Mutating a minibinder against a Chromohalobacter restriction endonuclease

The binder covered two neighboring surfaces on a restriction endonuclease from Chromohalobacter: a helical stretch mixing leucines, glutamates and small polar residues, and a loop rich in glycine and aspartate. All structures and mutation effects described here were computed, not measured.

Target sequence: MTHIGTFITESETSVKEKLSQALETLLERDSHLLTASATERSLSFRLGMYLQQAFPDWDVDIEYNRWSGPCKRTRHMTTVSHTADTDARTAYPDIIIHHRGTHENLAAIEVQKSTNSFGKHQDIKKIQSYKRDSGFHHAIFVDIGVGDDAGRTQVELMP

Starting binder, 64 residues: SESFLARLSREARPYMRKMHKYNKQIEAAEASGDGGAEERKKEAQRKYREAKAEKLATVERLRQ

In silico complex, binder last:
Amino acid sequence: MTHIGTFITESETSVKEKLSQALETLLERDSHLLTASATERSLSFRLGMYLQQAFPDWDVDIEYNRWSGPCKRTRHMTTVSHTADTDARTAYPDIIIHHRGTHENLAAIEVQKSTNSFGKHQDIKKIQSYKRDSGFHHAIFVDIGVGDDAGRTQVELMP
Amino acid sequence: SESFLARLSREARPYMRKMHKYNKQIEAAEASGDGGAEERKKEAQRKYREAKAEKLATVERLRQ
């Protein structure tokens, strides 16, 4: 058997191309959500669906592993002595591309529906920490224009 | 040079800005309730559908 444990990654170029395909579908299918300034959660759901179509061999999850995800009862045990750790762990990416039950973490994606210098700077720092600390091969920031900015998209891959 | 996504975003944007504008006019007419509000709403909805059709035509042209 050759390459059963094959290193399974996608290049930065391949990931960017597939993400672009998902965003093109969003622009084509979801103009109403964009022009009506839908919530970031609504946009992340639509984009996640299109990403799953573009990454059929991966698992695409939204709001995965929020602090309460591993065990909801753990919150009771950590609120007394681990509040700071709990708060840090609630900062998971908006969308992840991975293989569930493995350490194969392809991409972490932050979605923002408006350009904000303070918000963008903080989101970039946040997504970079996921790459460094959680082993995602790609960390990506996506800015989606809504309302008067509908139709504008911006994708930044982090080093 | 320019990616397809960037070109799509740029060329679709004028029509999507019209859609946003007409959405605001629909909302204003719904909130107003005066004697001309229903007619203004219907006209804004018509213009919205026109702008959306133009956006979709632009997308189709760019994918060729």

The binder's first helix laid F4, L5 and L8 around target E24, set M16 between the two surfaces, and reached the loop through S9, R13, R17 and H20. Its second helix met the helical stretch through Y48, K55, V59 and R63. Each variant was made by mutating the parent sequence, meaning the best binder up to that point.

The first variant combined R to Q at position 13, R to L at position 17, K to Q at position 55 and R to F at position 63, and it greatly weakened the predicted interaction. The three arginines had formed salt bridges with target D149, D148 and E28. Losing those charges may have mattered, but no reliable pose emerged to show it.

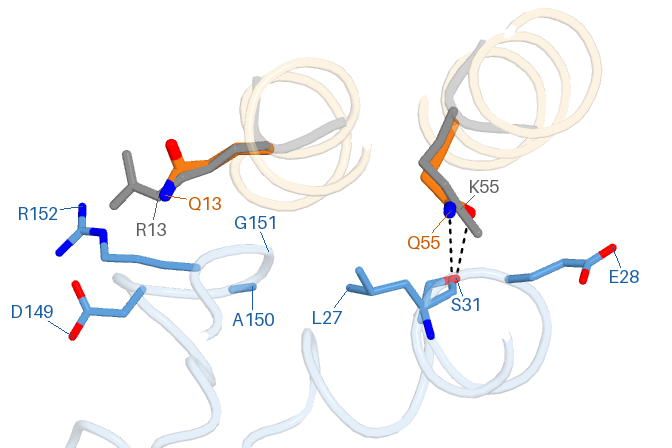
R to Q at position 13 and K to Q at position 55 near target E28, S31 and D149, with old side chains gray, new ones orange and target residues blue. Throughout, dashed lines are the polar contacts of just the one model drawn; the description keeps to bonds found in a majority of the models.

With S to L at position 9 and K to R at position 55, the binder was predicted to perform far worse than the parent sequence. S9 had hydrogen-bonded to target T153 and the G151 backbone, which a leucine side chain cannot do. The new contacts were too uncertain to interpret.

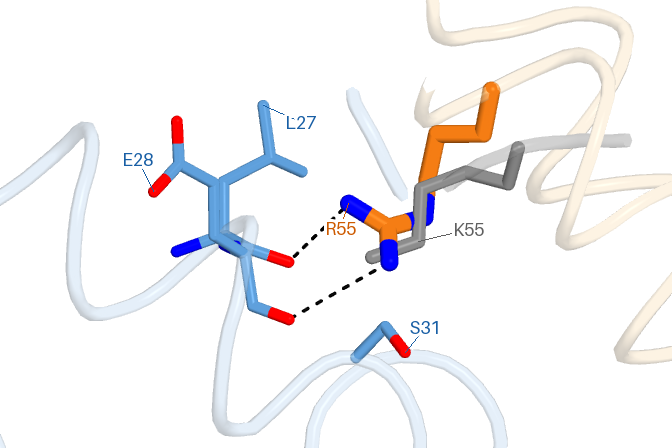
K to R at position 55 beside target L27, E28 and S31.

E to Q at position 27 left predicted binding about the same. Neither side chain made steady contact with the target, and the mutation was not kept.

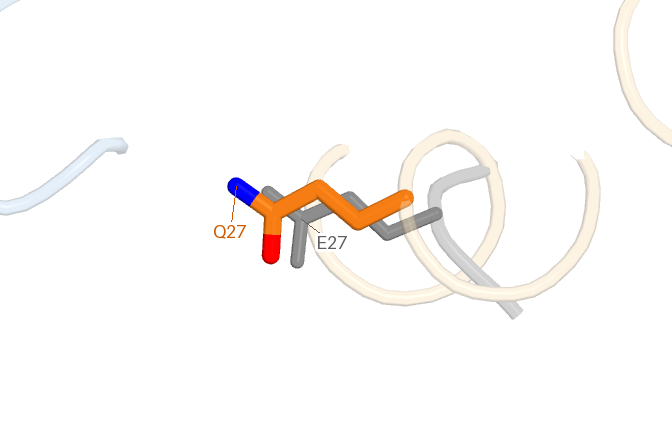
E to Q at position 27, with no target residue close enough to draw.

For H to F at position 20 with K to R at position 55, the modelled interface was worse. F20 still lay against target G147 and D148 but lost histidine's hydrogen bonds to the T35 and D148 backbones. R55 kept its bonds to the target backbone but lost the one to S31. Either loss could have contributed.

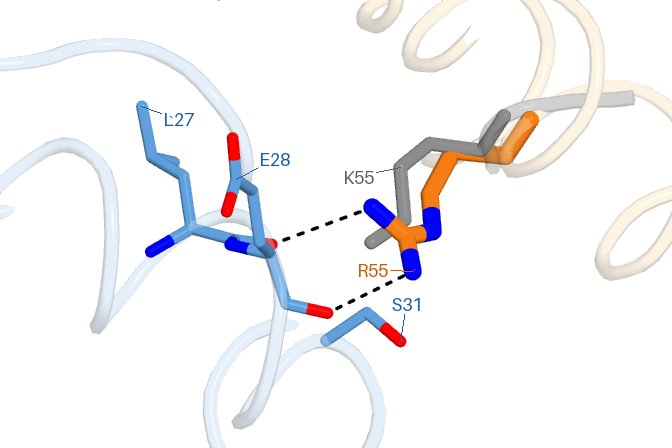
K to R at position 55 with target L27, E28 and S31.

Once L to F at position 5 and R to K at position 13 were introduced, binding was expected to fall sharply. L5 had nestled against target S20, L23 and E24, while R13 held the loop. Phenylalanine is bulkier and lysine offers fewer hydrogen bonds, but without a dependable pose the cause stayed open.

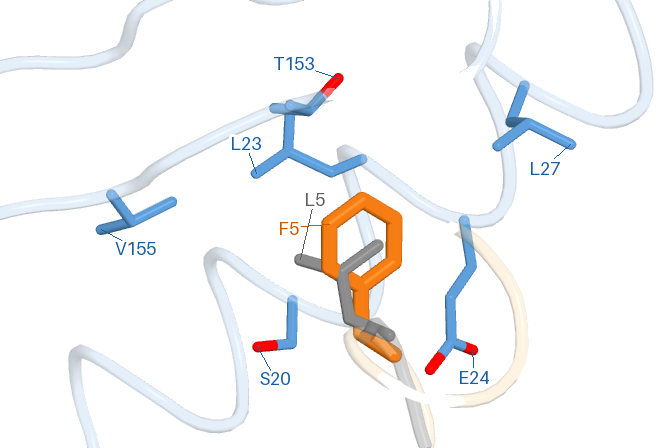
L to F at position 5 among target S20, L23, E24 and L27.

M to V at position 16, R to K at position 17, V to A at position 59 and R to N at position 63 sent predicted binding steeply downward. The binder could not be placed with confidence. Shorter side chains may have fallen short of target L34 and T35, where M16 had rested, and of E28, the partner of binder V59 and R63.

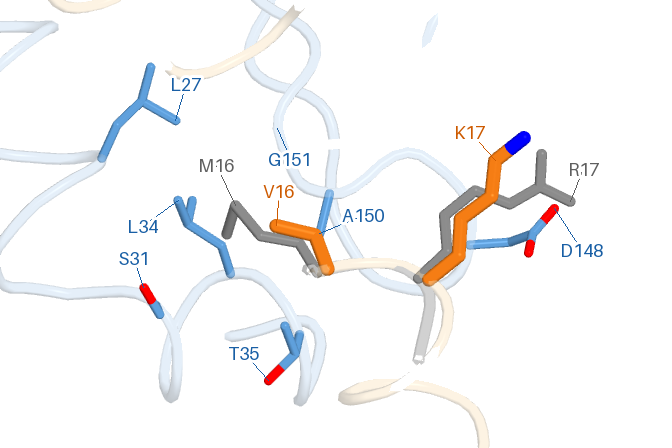
M to V at position 16 and R to K at position 17, overlaid on the parent pose near target L34, T35 and D148.

L to Y at position 8 with R to Y at position 63 severely weakened the predicted interaction and left the pose unresolved. Large rings replaced both a leucine lying against target E24 and L27 and the charged partner of target E28, so their effects could not be separated.

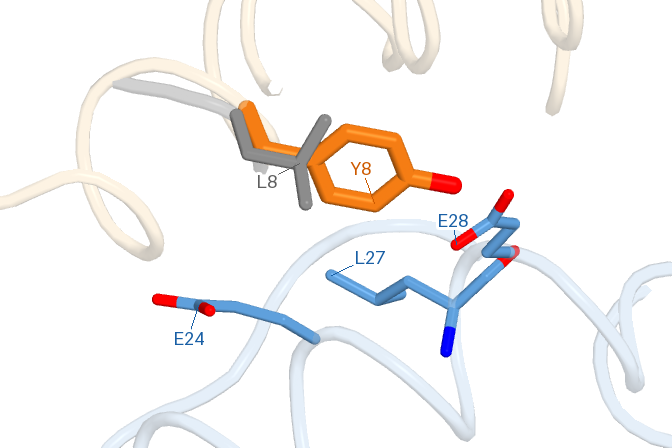
L to Y at position 8, overlaid on the parent pose near target E24, L27 and E28.

A variant carrying L to V at position 8, S to T at position 9, K to R at position 55 and R to N at position 63 fared far worse in prediction. Three mutations were chemically conservative, but all four altered residues that touched the target. No trustworthy pose showed which mattered.

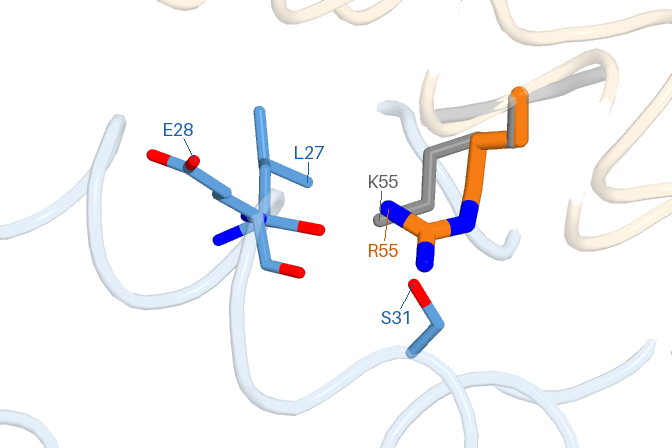
K to R at position 55, overlaid on the parent pose near target L27, E28 and S31.

H to T at position 20 was predicted to bind more tightly and entered the parent sequence. Threonine stayed against target G147 and D148, trading histidine's hydrogen bonds for one to the G147 backbone. Binder K24 also took over from R17 in pairing with target D148. A smaller polar residue may have suited the loop better.

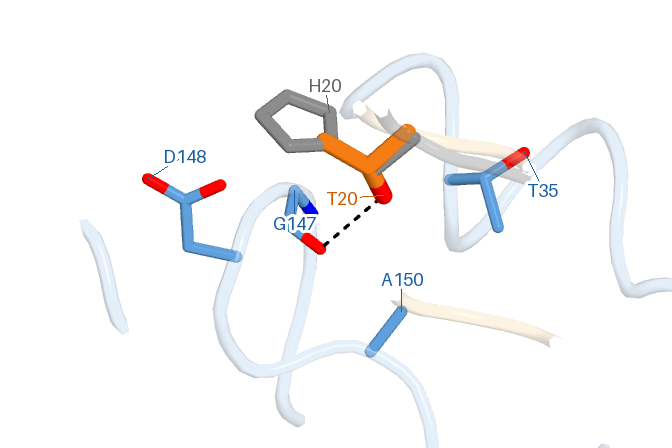
H to T at position 20 beside target T35, G147 and D148.

For R to W at position 13, M to W at position 16, R to K at position 17 and R to I at position 63, the computed interface was much worse, with no credible pose. The mutations removed the salt-bridge partners of target D149 and E28 while adding considerable bulk, so none could be blamed alone.

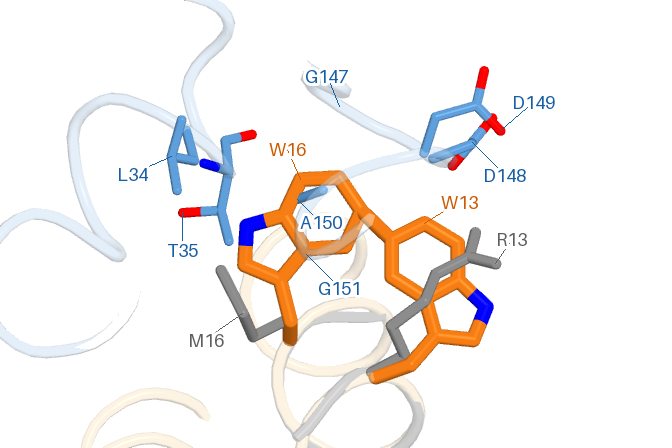
M to W at position 16 and R to W at position 13, overlaid on the parent pose near target L34, T35, D148 and D149.

After L to Y at position 8 and K to P at position 55, binding was expected to decrease. Y8 kept contact with target L27 but exchanged E24 for G151. P55 lost lysine's hydrogen bonds to target L27, E28 and S31, and proline may also have distorted the helix.

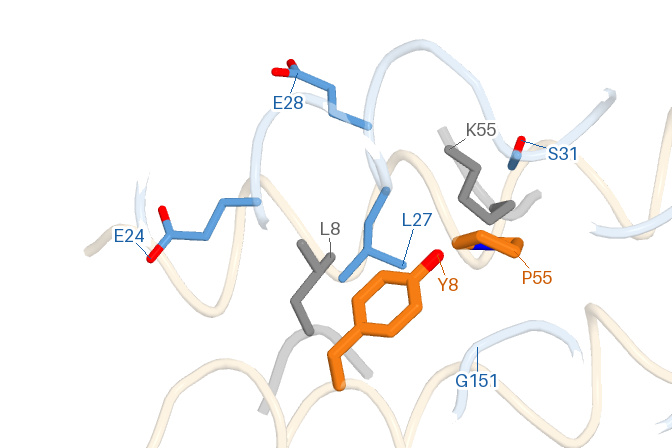
L to Y at position 8 and K to P at position 55 near target L27, E28, S31 and G151.

R to Q at position 13, M to R at position 16, Y to G at position 48 and K to F at position 55 drove predicted binding far down. The pose was uncertain. Plausible costs included a charge near target L34 and the removal of groups that had bonded to target D149, H32 and S31.

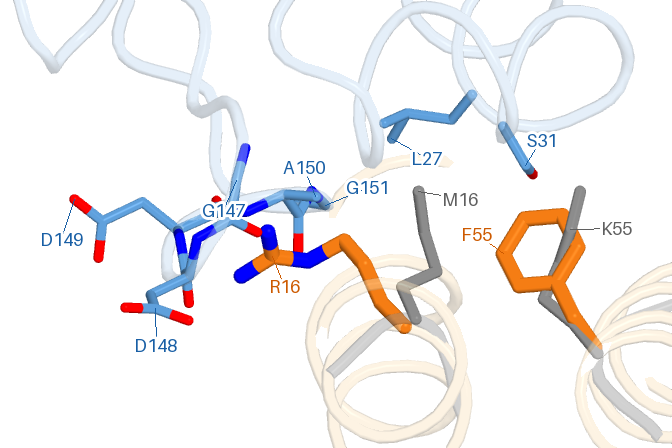
M to R at position 16 and K to F at position 55, overlaid on the parent pose near target L27, S31 and A150.

K to R at position 24 left the predicted interaction essentially unchanged and was not adopted. Both residues formed a salt bridge with target D148, suggesting that either positive side chain would serve.

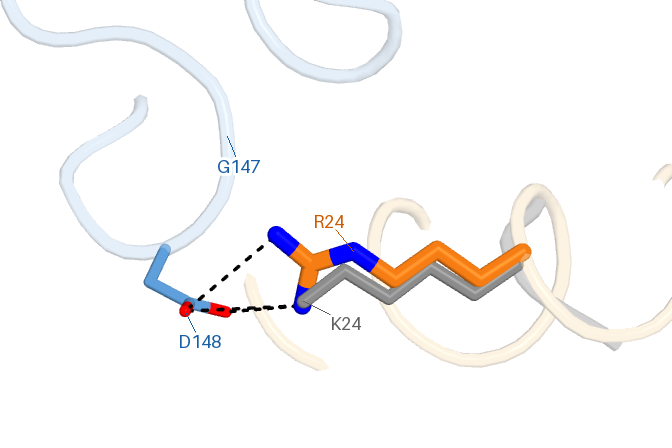
K to R at position 24 beside target G147 and D148.

The variant with T to F at position 20, K to R at position 24, K to F at position 55 and E to K at position 60 was predicted to perform worse. Both phenylalanines touched the target but gave up hydrogen bonds, including those to the G147 and L27 backbones. R24 lost target D148, and position 60 remained out of contact. Packing apparently did not make up for the lost polar contacts.

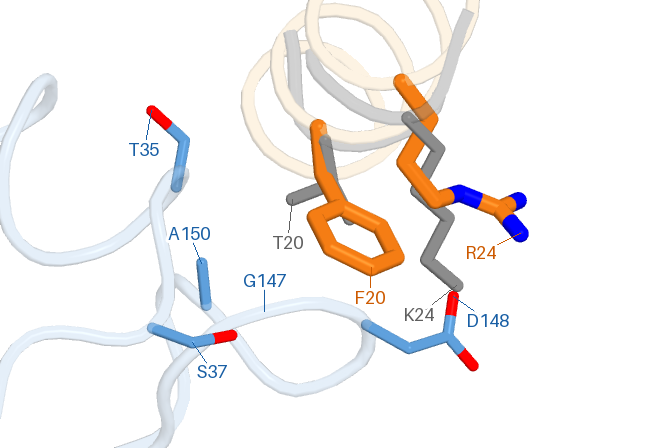
T to F at position 20 and K to R at position 24 near target T35, G147 and D148.

K to R at position 24 with K to Y at position 55 gave tighter predicted binding, and both were carried forward. R24 kept the salt bridge to target D148. Y55 lay against target L27 and S31 while retaining a hydrogen bond to the L27 backbone. Since R24 alone had changed little, tyrosine probably supplied the gain by combining a ring with a hydroxyl.

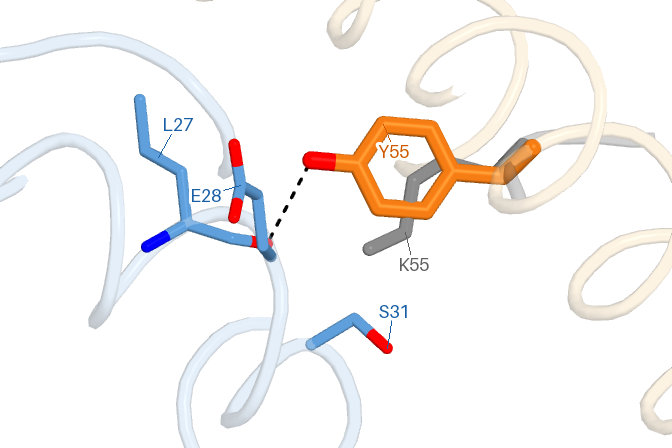
K to Y at position 55 beside target L27, E28 and S31.

The modelled interface for F to L at position 4 was far worse than that of the parent sequence. Both residues rested against target E24, so the contacts did not explain the drop.

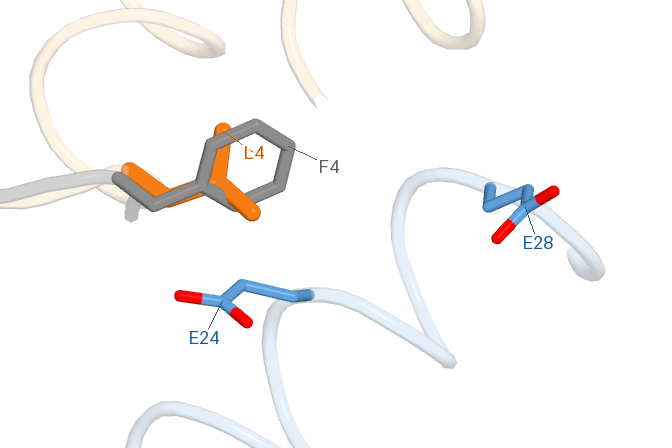
F to L at position 4 beside target E24 and E28.

With N to R at position 23 and V to Y at position 59, binding was expected to decrease greatly. R23 still hydrogen-bonded to target T35 but lost asparagine's bond to its backbone. Y59 gained a bond to target E28, yet binder E60 came close to that same negative charge, and binder L5, L8 and S9 lost contacts. The larger residues may have shifted the binder.

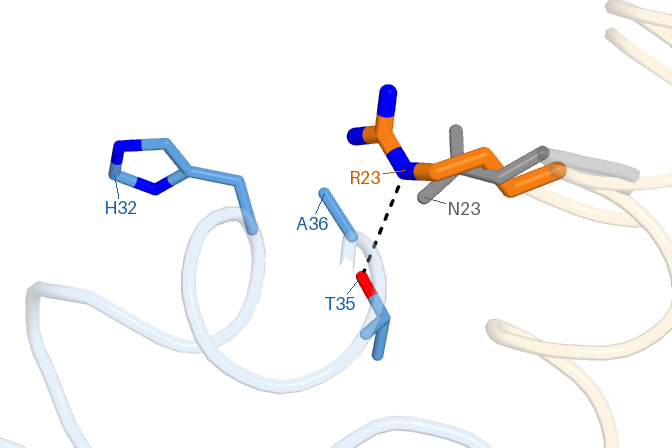
N to R at position 23 near target H32, T35 and A36.

S to P at position 9 with Y to F at position 48 moved predicted binding sharply downward. Both hydroxyls disappeared, along with their bonds to target G151, T153 and H32. The binder settled in a different pose, with P9 against target Q53 and F48 against target F45. Lost bonds or a proline-bent helix could have been responsible.

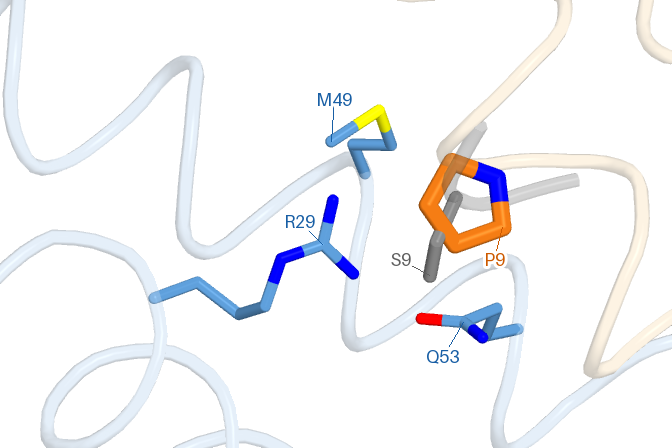
S to P at position 9 near target R29, M49 and Q53, with the parent binder overlaid on the new pose.

M to W at position 16, N to T at position 23, E to Q at position 27 and R to K at position 40 strengthened the predicted interaction, and all were kept. W16 retained methionine's contacts with target L27, S31, L34, T35 and A150 and added G151. T23 kept a hydrogen bond to target T35 and leaned against T35 and A36. Q27 only grazed the target and K40 made no steady contact, so positions 16 and 23 were the likelier contributors, though neither was tested alone.

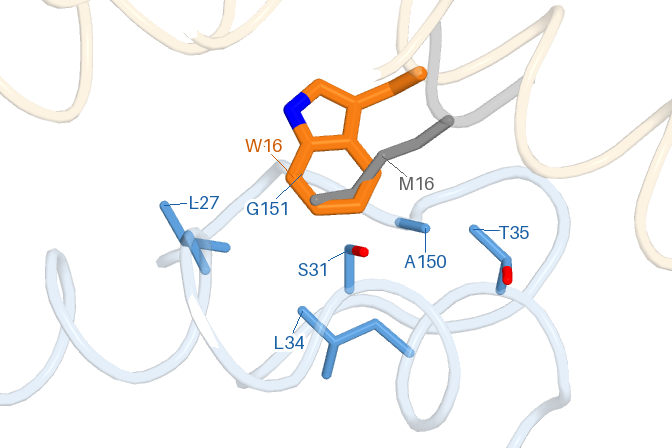
M to W at position 16 among target L27, S31, L34, T35, A150 and G151.

That variant was the best overall, with a confidently modelled interface and far better predicted binding than the starting binder.

Final sequence: SESFLARLSREARPYWRKMTKYTRQIQAAEASGDGGAEEKKKEAQRKYREAKAEYLATVERLRQ

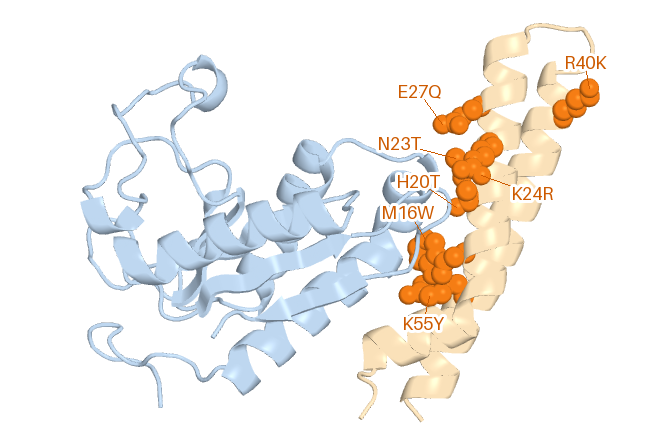
The final complex, with the target pale blue, the binder pale orange and side chains that differ from the start as orange spheres.

Against this target, the predictions favored a large hydrophobic residue at binder position 16, spanning the helical stretch and the loop. Beside it they favored small hydrogen-bonding residues at positions 20 and 23, facing target G147 and T35, and a positive charge at position 24 for target D148. Binder F4 and L5 covered the area around target E24, while Y48 bonded to target S31 and H32. Tyrosine was favored at position 55, although in the final model binder K52 and L56 met target E28, Y55 was no longer among the main contacts, and R63 paired with target E24.

The predictions disfavored leucine at position 4. They also went against phenylalanine at position 20, prolines in the helices, and replacement of binder S9, R13 or R63, although those mutations were seen only in combination with others.